# Fitting a nanobody to a GTP pyrophosphokinase

A surface that mixes charged loops with aromatic and aliphatic side chains poses a double problem. A binder must cover nonpolar groups closely while replacing the hydrogen bonds that polar groups lose when water is displaced. Here that surface belongs to a GTP pyrophosphokinase from Acidobacteriota, possibly a single domain of it.

Target sequence: MLAILRAATFAASAHVGQTRKGLPDPYINHPLRVAHLAAQAELGEDAVVAALLHDVVEDTTLTWDDLRLAGFTERAIALARLLTKWWESGDDDNERDKATYYARILADRDATLLKLLDRTDNLQDLVRIVAARRDFAEKYLKKTRREFAPLLERCDNTYVLQAFRERLTALESALDRRR

Starting nanobody: QVQLQESGGGLVQAGGSLRLSCAASGSNFIIGYMGWYRQAPGKEREFVAGIGRGEIGSYADSVKGRFTISRDNAKNTVYLQMNSLKPEDTAVYYCAVKARDRGYFSYLDRDYERYWGQGTQVTVSS

Modelled complex:
């Protein structure tokens, strides 16, 4: 409990002033919801902490050493690193790096579940902006179906599977209605 | 606007080593992907190595095992350690970074803009 609340406070401070395009909500709401889903899926404390921290290094100026100095466990930091991309969209070797990224996630049960829950929350938020970003949402849906099939196949957590499929179905329905 | 300062190029004999550095500076940016490209005379610019904020490097096949990319996120500096240099590594090496506004980003894609250094000459004599 204390480690989770410390991670939430740290992430809220790190993400101050950040929002998602098209949504007025503070960015911290995303890692909070992912952590909530991870707790409901009965993942361990290090995984819930990793959910709270998973975008800190990617989306702020903070470093992995900052997380260690703040006192987070090596396991929680390792999970956040697995979820952090080292490649960018549009680079020539993107497919090889993407395959390696997903292979490393698939090799870790907690990382697999966290990646599914991260995508689950992104699908939920994307429903809110379909009208403004229809082409983006359609591409995201195709990418999700293709890239997450192996994670779904490996997933042994009924709660995570249900949560993911529910948000995916909601996005599909939203795209059908707004045509 | 992001500014890039490259250093570390020069002349070296085959089998030798060089270490390139590139420091990125700019207010209110997240420096995302950082990398190195090279252009030999009469050839197109080609990817050498790159590294994102996850700090895991990617390499062109021609340099795997000989070059190591790393970064210091606190200094926004990328390094390329080049070992076992060959005459075919002779080129102008360019630092490239992608940066975005710290306060705003997209769900799926961080809206990064690419910036290039002026280049540094690496010459490997046989």
């Amino acid at each position: 409990m204390l480690a989770i609340l410390r991670a939430a406070t740290f992430a809220a401070s790190a993400h101050v002033g950040q929002t998602r395009k098209g949504l007025p909500d503070p960015y911290i709401n995303h890692p909070l919801r992912v952590a909530h889903l991870a707790a409901q899926a009965e993942l361990g404390e290090d995984a819930v902490v990793a959910a709270l921290l998973h975008d800190v290094v990617e989306d702020t100026t903070l470093t992995w050493d900052d997380l260690r100095l703040a006192g987070f466990t090596e396991r929680a930091i390792a999970l956040a690193r697995l979820l952090t991309k080292w490649w960018e969209s549009g680079d020539d070797d993107n497919e090889r790096d993407k395959a390696t990224y997903y292979a490393r996630i698939l090799a870790d049960r907690d990382a697999t579940l966290l990646k599914l829950l991260d995508r689950t929350d992104n699908l939920q938020d994307l429903v809110r902006i379909v009208a403004a970003r229809r082409d983006f949402a359609e591409k995201y849906l195709k990418k999700t179906r293709r890239e997450f099939a192996p994670l779904l196949e490996r997933c042994d957590n009924t709660y995570v599977l249900q949560a993911f499929r529910e948000r995916l179905t909601a996005l599909e329905s939203a795209l059908d209605r707004r045509r | 606007q992001v500014q890039l300062q490259e250093s570390g190029g020069g002349l070296v004999q085959a089998g030798g080593s060089l270490r390139l550095s590139c420091a990125a500076s700019g207010s209110n940016f997240i420096i995302g992907y950082m990398g190195w490209y090279r252009q030999a005379p009469g050839k197109e610019r080609e990817f050498v190595a790159g590294i994102g904020r996850g700090e895991i490097g990617s390499y062109a096949d021609s340099v795997k095992g000989r070059f190591t990319i790393s970064r210091d996120n606190a200094k926004n500096t990328v390094y390329l350690q080049m070992n076992s240099l060959k005459p075919e590594d002779t080129a102008v090496y360019y630092c490239a970074v992608k940066a975005r506004d710290r306060g705003y980003f997209s769900y799926l894609d961080r809206d990064y803009e690419r910036y290039w250094g002026q280049g540094t000459q690496v010459t490997v004599s046989s």

All structures and binding effects are computed estimates, plausible but unmeasured. Residues are numbered sequentially along each chain, without an antibody scheme. Each variant is built on and compared with the baseline, the best design so far.

## 1. E55P and R110Q

Against the starting design, the E55P/R110Q variant ranks lower for predicted binding. In the baseline, binder E55 in CDR2 lies against target W64 and pairs with R81, while R110 in CDR3 forms salt bridges to target D55 and D59. The mutations remove both charges, but the variant has no reliable pose and neither can be blamed alone. Both are discarded.

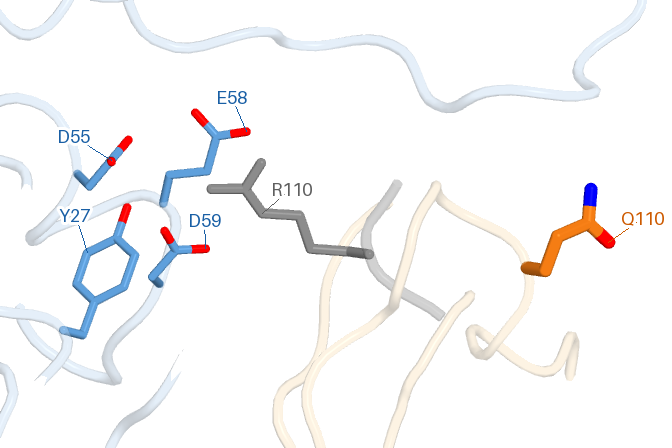
R110Q, overlaid on the baseline pose, is shown near target Y27, D55, E58 and D59, with the old side chain gray, the new one orange and target residues blue. Only one of the repeated predictions is pictured each time, with dashes for its possible hydrogen bonds; some don't hold up in repeat predictions, and the text doesn't count them.

## 2. Y33L

If Y33L is made, the nanobody is predicted to bind far worse. Y33 in CDR1 rests against target W87 and E88. The leucine variant cannot be placed with confidence, but a branched side chain probably fails to replace the ring's broad, flat surface. Tyrosine stays.

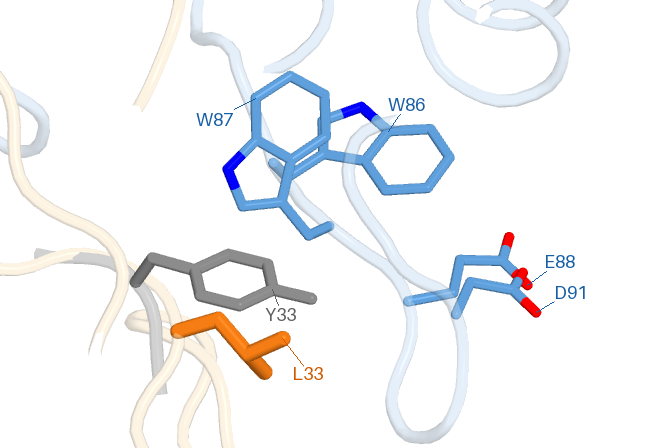
Y33L is shown beside target W86, W87, E88 and D91.

## 3. Y33L and F105Y

When Y33L and F105Y are applied together, binding is expected to weaken. F105 in CDR3 touches target Q18, Y27 and D59 and makes a backbone hydrogen bond with K21. The variant's contacts are uncertain. Its setback is smaller than with Y33L alone, so the added hydroxyl at 105 need not be harmful here. Neither mutation is kept.

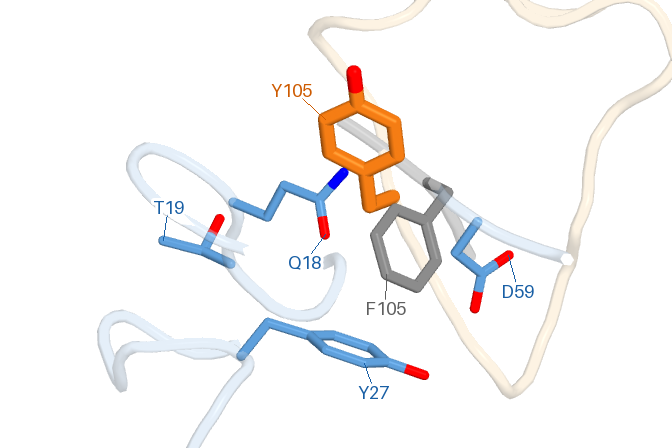
F105Y is shown among target Q18, T19, Y27 and D59.

## 4. K98L

Where K98L is made, predicted affinity falls steeply. K98 in CDR3 lies along target E88 and donates a hydrogen bond to the S89 backbone. No dependable pose emerges with leucine, whose lack of a polar tip may suit this loop poorly. The baseline stands.

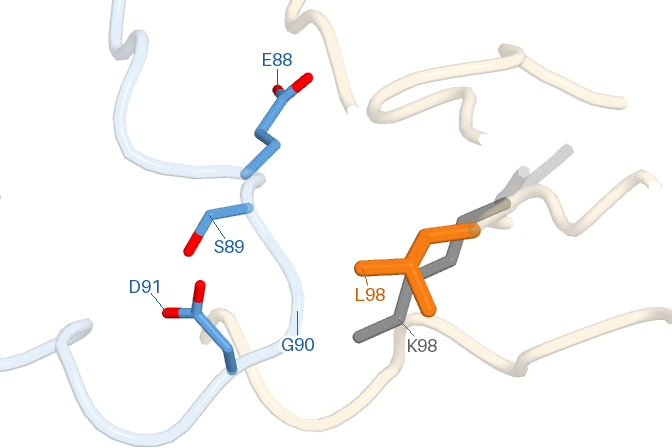
K98L is shown beside target E88, S89, G90 and D91.

## 5. F105I

The computed binding outlook for F105I is positive. Isoleucine retains the ring's contacts with target Q18, Y27 and D59 and the backbone bond to K21, and adds a backbone bond to T19. Binder G103 also bonds to the T19 backbone, while Y107 reaches target Y140 and D109 meets target S89.

A smaller, β-branched side chain favors an extended backbone and may let the loops pair more closely. F105I enters the baseline.

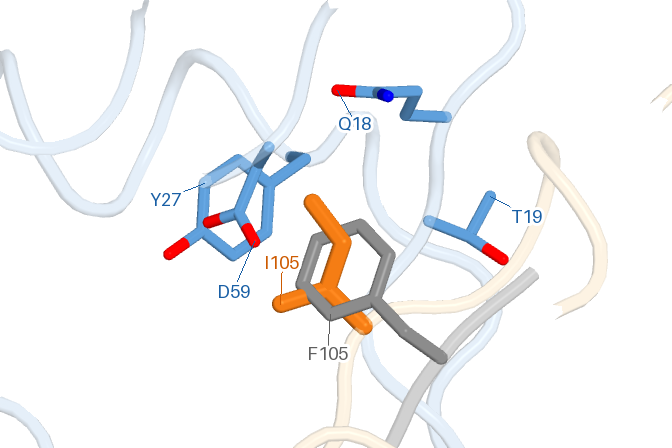
F105I is shown among target Q18, T19, Y27 and D59.

## 6. Y112R

Compared with the new baseline, Y112R ranks lower for modelled binding. Tyrosine and arginine at this CDR3 position both merely graze target E58, so the new charge earns no salt bridge. Elsewhere, binder Y107 loses contact with target L126. The local contacts do not explain the decline, and the mutation is dropped.

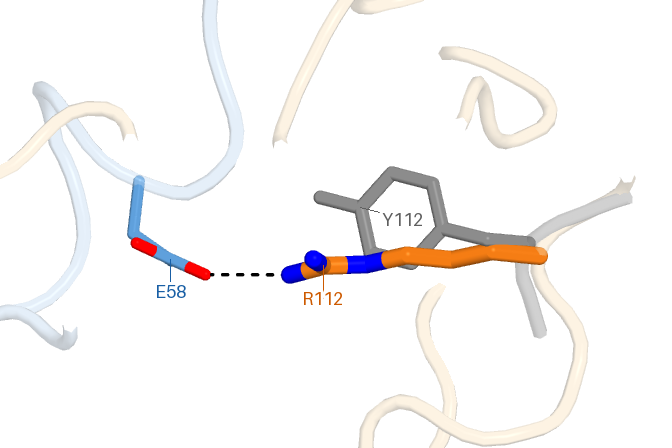
Y112R is shown near target E58.

## 7. G103P

With G103P, the nanobody is expected to bind much worse. G103 in CDR3 makes a backbone hydrogen bond with target T19. Proline lacks an amide hydrogen and restricts backbone angles, either of which could upset that pairing, though no trustworthy pose confirms this. Glycine is retained.

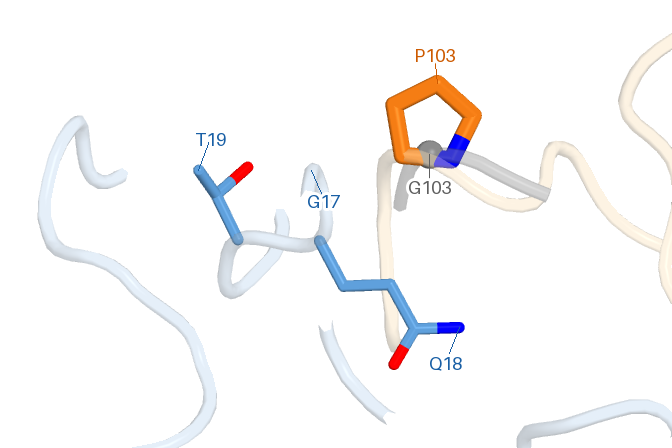
G103P is shown alongside target G17, Q18 and T19.

## 8. E55R and Y112T

Applying E55R and Y112T is predicted to weaken binding sharply. In this baseline, binder E55 rests on target W64, and binder Y112 only brushes target E58. Arginine at 55 might be repelled by nearby target R81, but the variant's placement is uncertain and the effects cannot be separated. Both mutations are set aside.

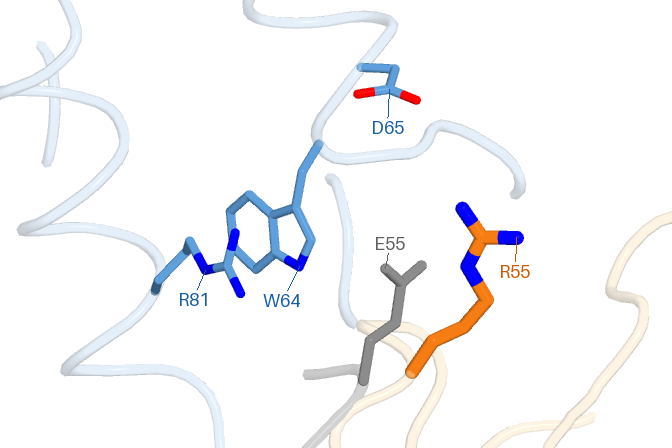
E55R is shown near target W64, D65 and R81.

## 9. G54A and R100P

Where G54A and R100P are made, computed affinity drops heavily. G54 in CDR2 skims target W64, R81 and T84 through W86. R100 in CDR3 holds target D59 through packing, a salt bridge and a hydrogen bond to its backbone. Proline cannot supply those polar interactions, a plausible cause in the absence of a reliable pose. The baseline is unchanged.

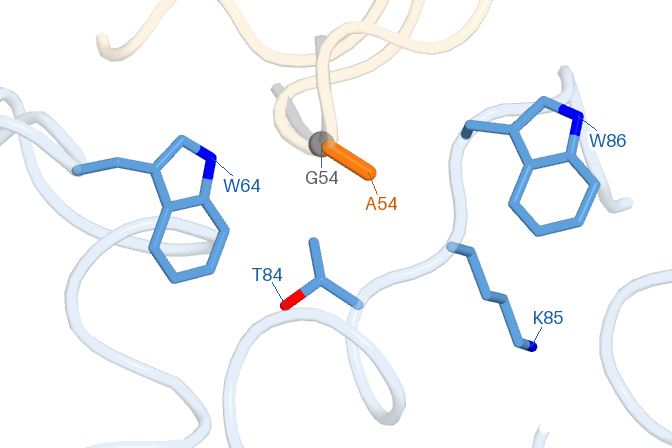
G54A is shown near target W64, T84, K85 and W86.

## 10. G54A and L108F

For G54A with L108F, the predicted binding outlook is favorable. Where glycine made only glancing contact, binder A54 fits against target T84 and W86, and its backbone bonds to R81. In CDR3, L108 touched target F136, K139, Y140 and K143, whereas F108 keeps F136 and reaches R20, N122, D125, L126 and I129. Binder R102 gains bonds to the target backbone at A14 and V16, while Y107 leaves target L126 and D109 leaves target S89.

Both larger side chains seem to fill available space, so neither takes sole credit. Both are carried forward, and the result points to R100P as the likelier liability in variant 9.

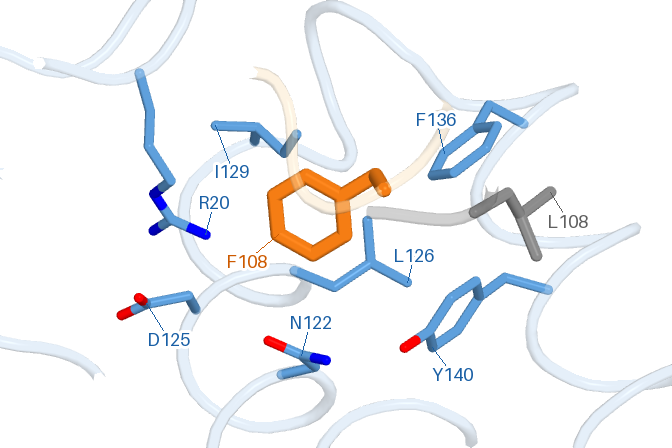
L108F is shown among target R20, N122, D125, L126, I129, F136 and Y140.

## 11. F29Y and K98E

Set against that baseline, the F29Y/K98E variant ranks higher for predicted binding. In CDR1, F29 hardly reached target T61, and Y29 has no stable contact. Binder K98, by now salt-bridged to target E88, becomes a glutamate that lies against E88 and S89 and hydrogen-bonds to the serine's backbone and side chain. Binder Y112 also meets S89, although A54 loses target W86 and R102 loses its newly gained bonds.

Bonding to S89 may outweigh the repulsion from E88, but a contribution from F29Y cannot be excluded. Both mutations join the baseline.

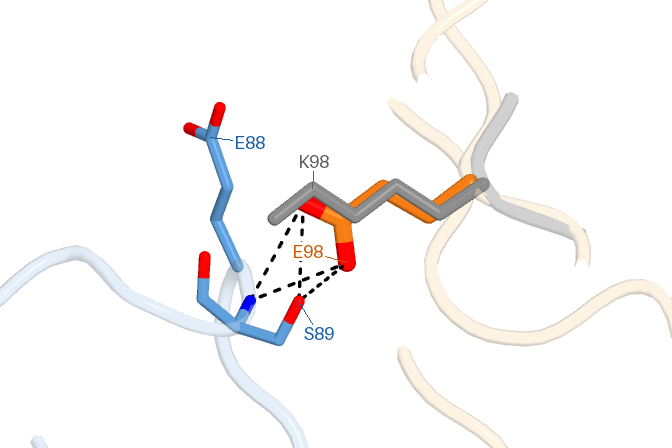
K98E is shown beside target E88 and S89.

## 12. Y33H and E98H

If Y33H and E98H are made, the nanobody is predicted to bind far less well. Histidine offers less surface than binder Y33 to target W87 and E88, and may not reproduce the bonds from binder E98 to target S89. Without a credible pose, either explanation remains open. Neither mutation is adopted.

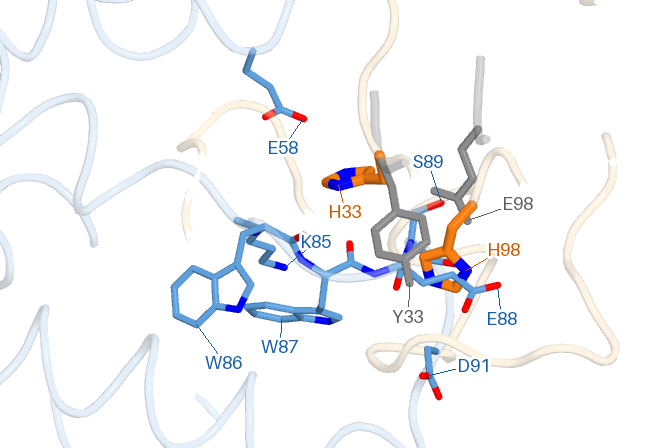
Y33H and E98H, overlaid on the baseline pose, are shown near target W86, W87, E88 and S89.

## 13. Y112G

When Y112G is applied, modelled binding stays about the same. Binder Y112 now hydrogen-bonds to target E58 and touches S89, and glycine does neither. Binder R100 gains a salt bridge to E58 while giving up its packing against target D59, which may compensate. The ring appears dispensable, but the baseline keeps it.

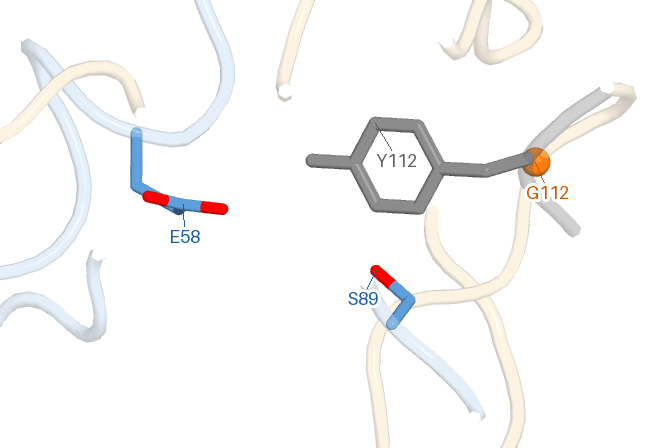
Y112G is shown near target E58 and S89.

## 14. G32R and R114K

With G32R and R114K, expected affinity falls a long way. G32 in CDR1 has no persistent target contact, while R114 in CDR3 lies against target E88 and forms a salt bridge with it. Arginine at 32 may crowd its loop, or lysine may miss the geometry of that bridge. The pose is too uncertain to decide, and both are discarded.

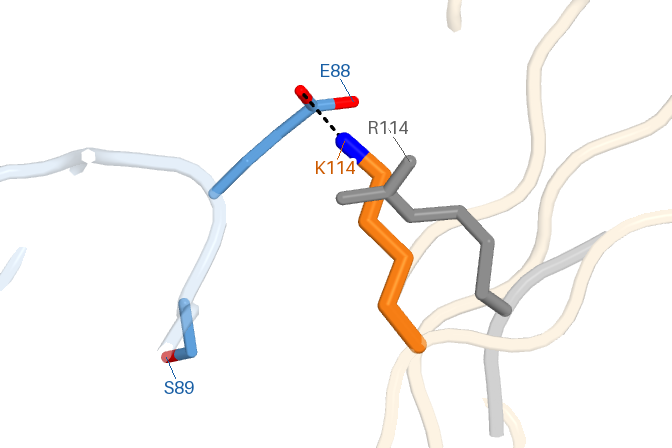
R114K is shown beside target E88 and S89.

## 15. S58F and R110I

The computed binding outlook for S58F with R110I is strongly negative. S58 in CDR2 hydrogen-bonds to target W86 and D97, whereas phenylalanine only presses against them and W87. Binder position 110 is now marginal, grazing target G90 as arginine and E58 and S89 as isoleucine. Binder G52 loses its backbone bond to target W86, D61 its salt bridge to target R96, and Y112 its contact with target S89.

Bulk at 58 may displace the neighboring polar contacts, although it is not tested alone. The baseline holds.

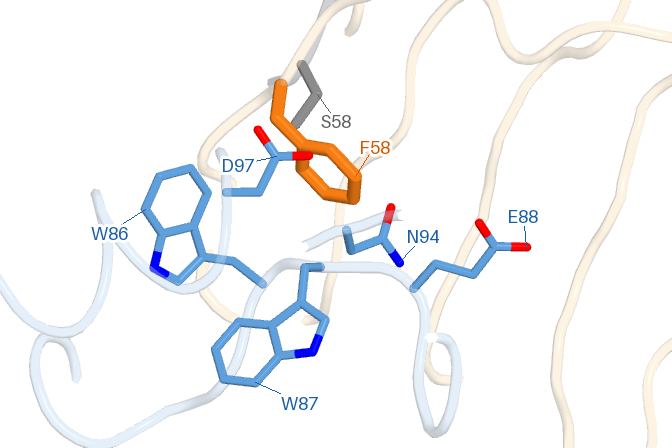
S58F is shown among target W86, W87, E88, N94 and D97.

## 16. R100E and I105Y

Relative to the baseline, the R100E/I105Y variant ranks far lower for predicted binding. R100E replaces the binder's salt-bridge partner for target D59 with a like charge. I105Y returns a ring to the site where isoleucine fits against target Q18, Y27 and D59. Repulsion is a reasonable suspect, but there is no secure pose to apportion the loss. Neither is kept.

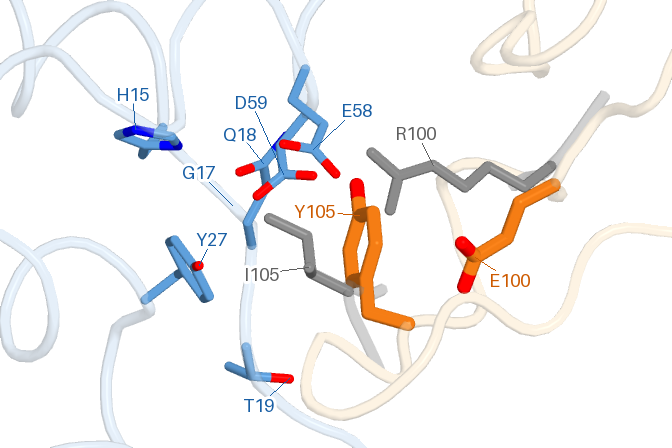
I105Y and R100E are shown near target Q18, T19, Y27, E58 and D59.

## 17. E98K and I105W

If E98K and I105W are made, the nanobody is expected to bind much more weakly. Lysine at 98 still touches target E88 but forfeits the bonds to S89. Tryptophan at 105 keeps target Q18, D59 and K21, yet loses Y27 and the backbone bond to T19. Binder Y33 gains target W86, while R102 loses its backbone bond to target Q18 and Y112 parts from target S89. The pair seems to undo contacts gained in variants 5 and 11, and is rejected.

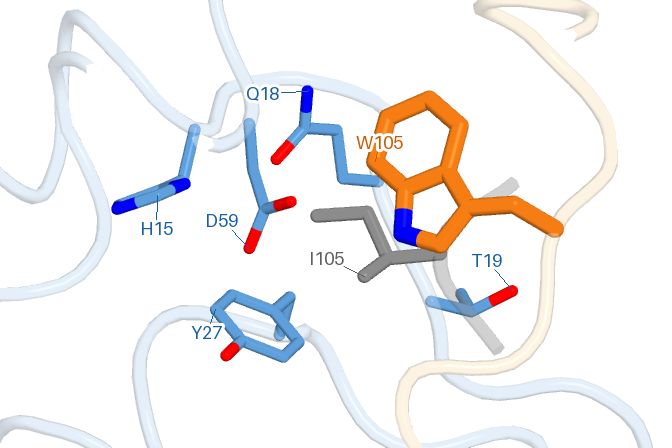
I105W is shown among target H15, Q18, T19, Y27 and D59.

## The resulting design

The best design is variant 11, carrying F29Y, G54A, K98E, F105I and L108F. It is predicted to bind far better than the starting nanobody, with moderate confidence in the modelled interface.

Final sequence: QVQLQESGGGLVQAGGSLRLSCAASGSNYIIGYMGWYRQAPGKEREFVAGIGRAEIGSYADSVKGRFTISRDNAKNTVYLQMNSLKPEDTAVYYCAVEARDRGYISYFDRDYERYWGQGTQVTVSS

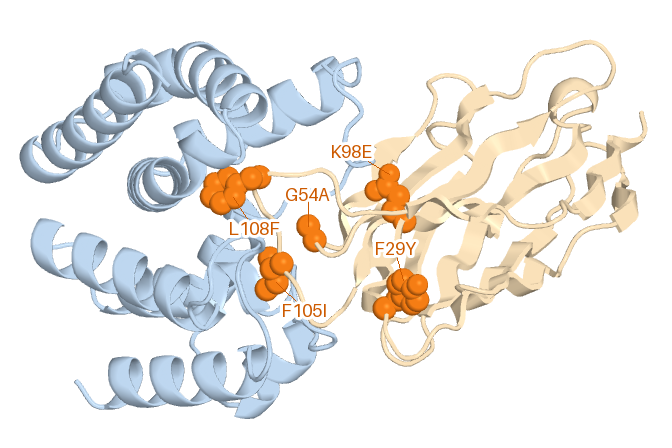
The final complex is shown with the target pale blue, the binder pale orange and the side chains that differ from the start as orange spheres.

## What this target wants

In CDR3, the predictions favor a compact, β-branched residue at 105, whose backbone pairs with target T19 and K21, and glycine over proline at 103. On evidence from paired mutations, they also favor phenylalanine at 108 against the target helices, arginine at 100 facing target D59, and glutamate at 98 bonding to target S89. Binder R114 supplies a countercharge for target E88.

In CDR1 and CDR2, they favor tyrosine at 33 against target W87 and E88 and, less certainly, alanine at 54 and a small hydrogen-bonding residue at 58. Binder I30, G52, R53 and I56 contact the target in both the starting and final designs but are never varied.

The predictions disfavor leucine at 33 or 98, proline at 103 and arginine at 112. Paired mutations also warn against bulk at 58, tryptophan at 105 and loss of the arginine at 100. Added size appears useful only where it leaves the surrounding hydrogen bonds intact.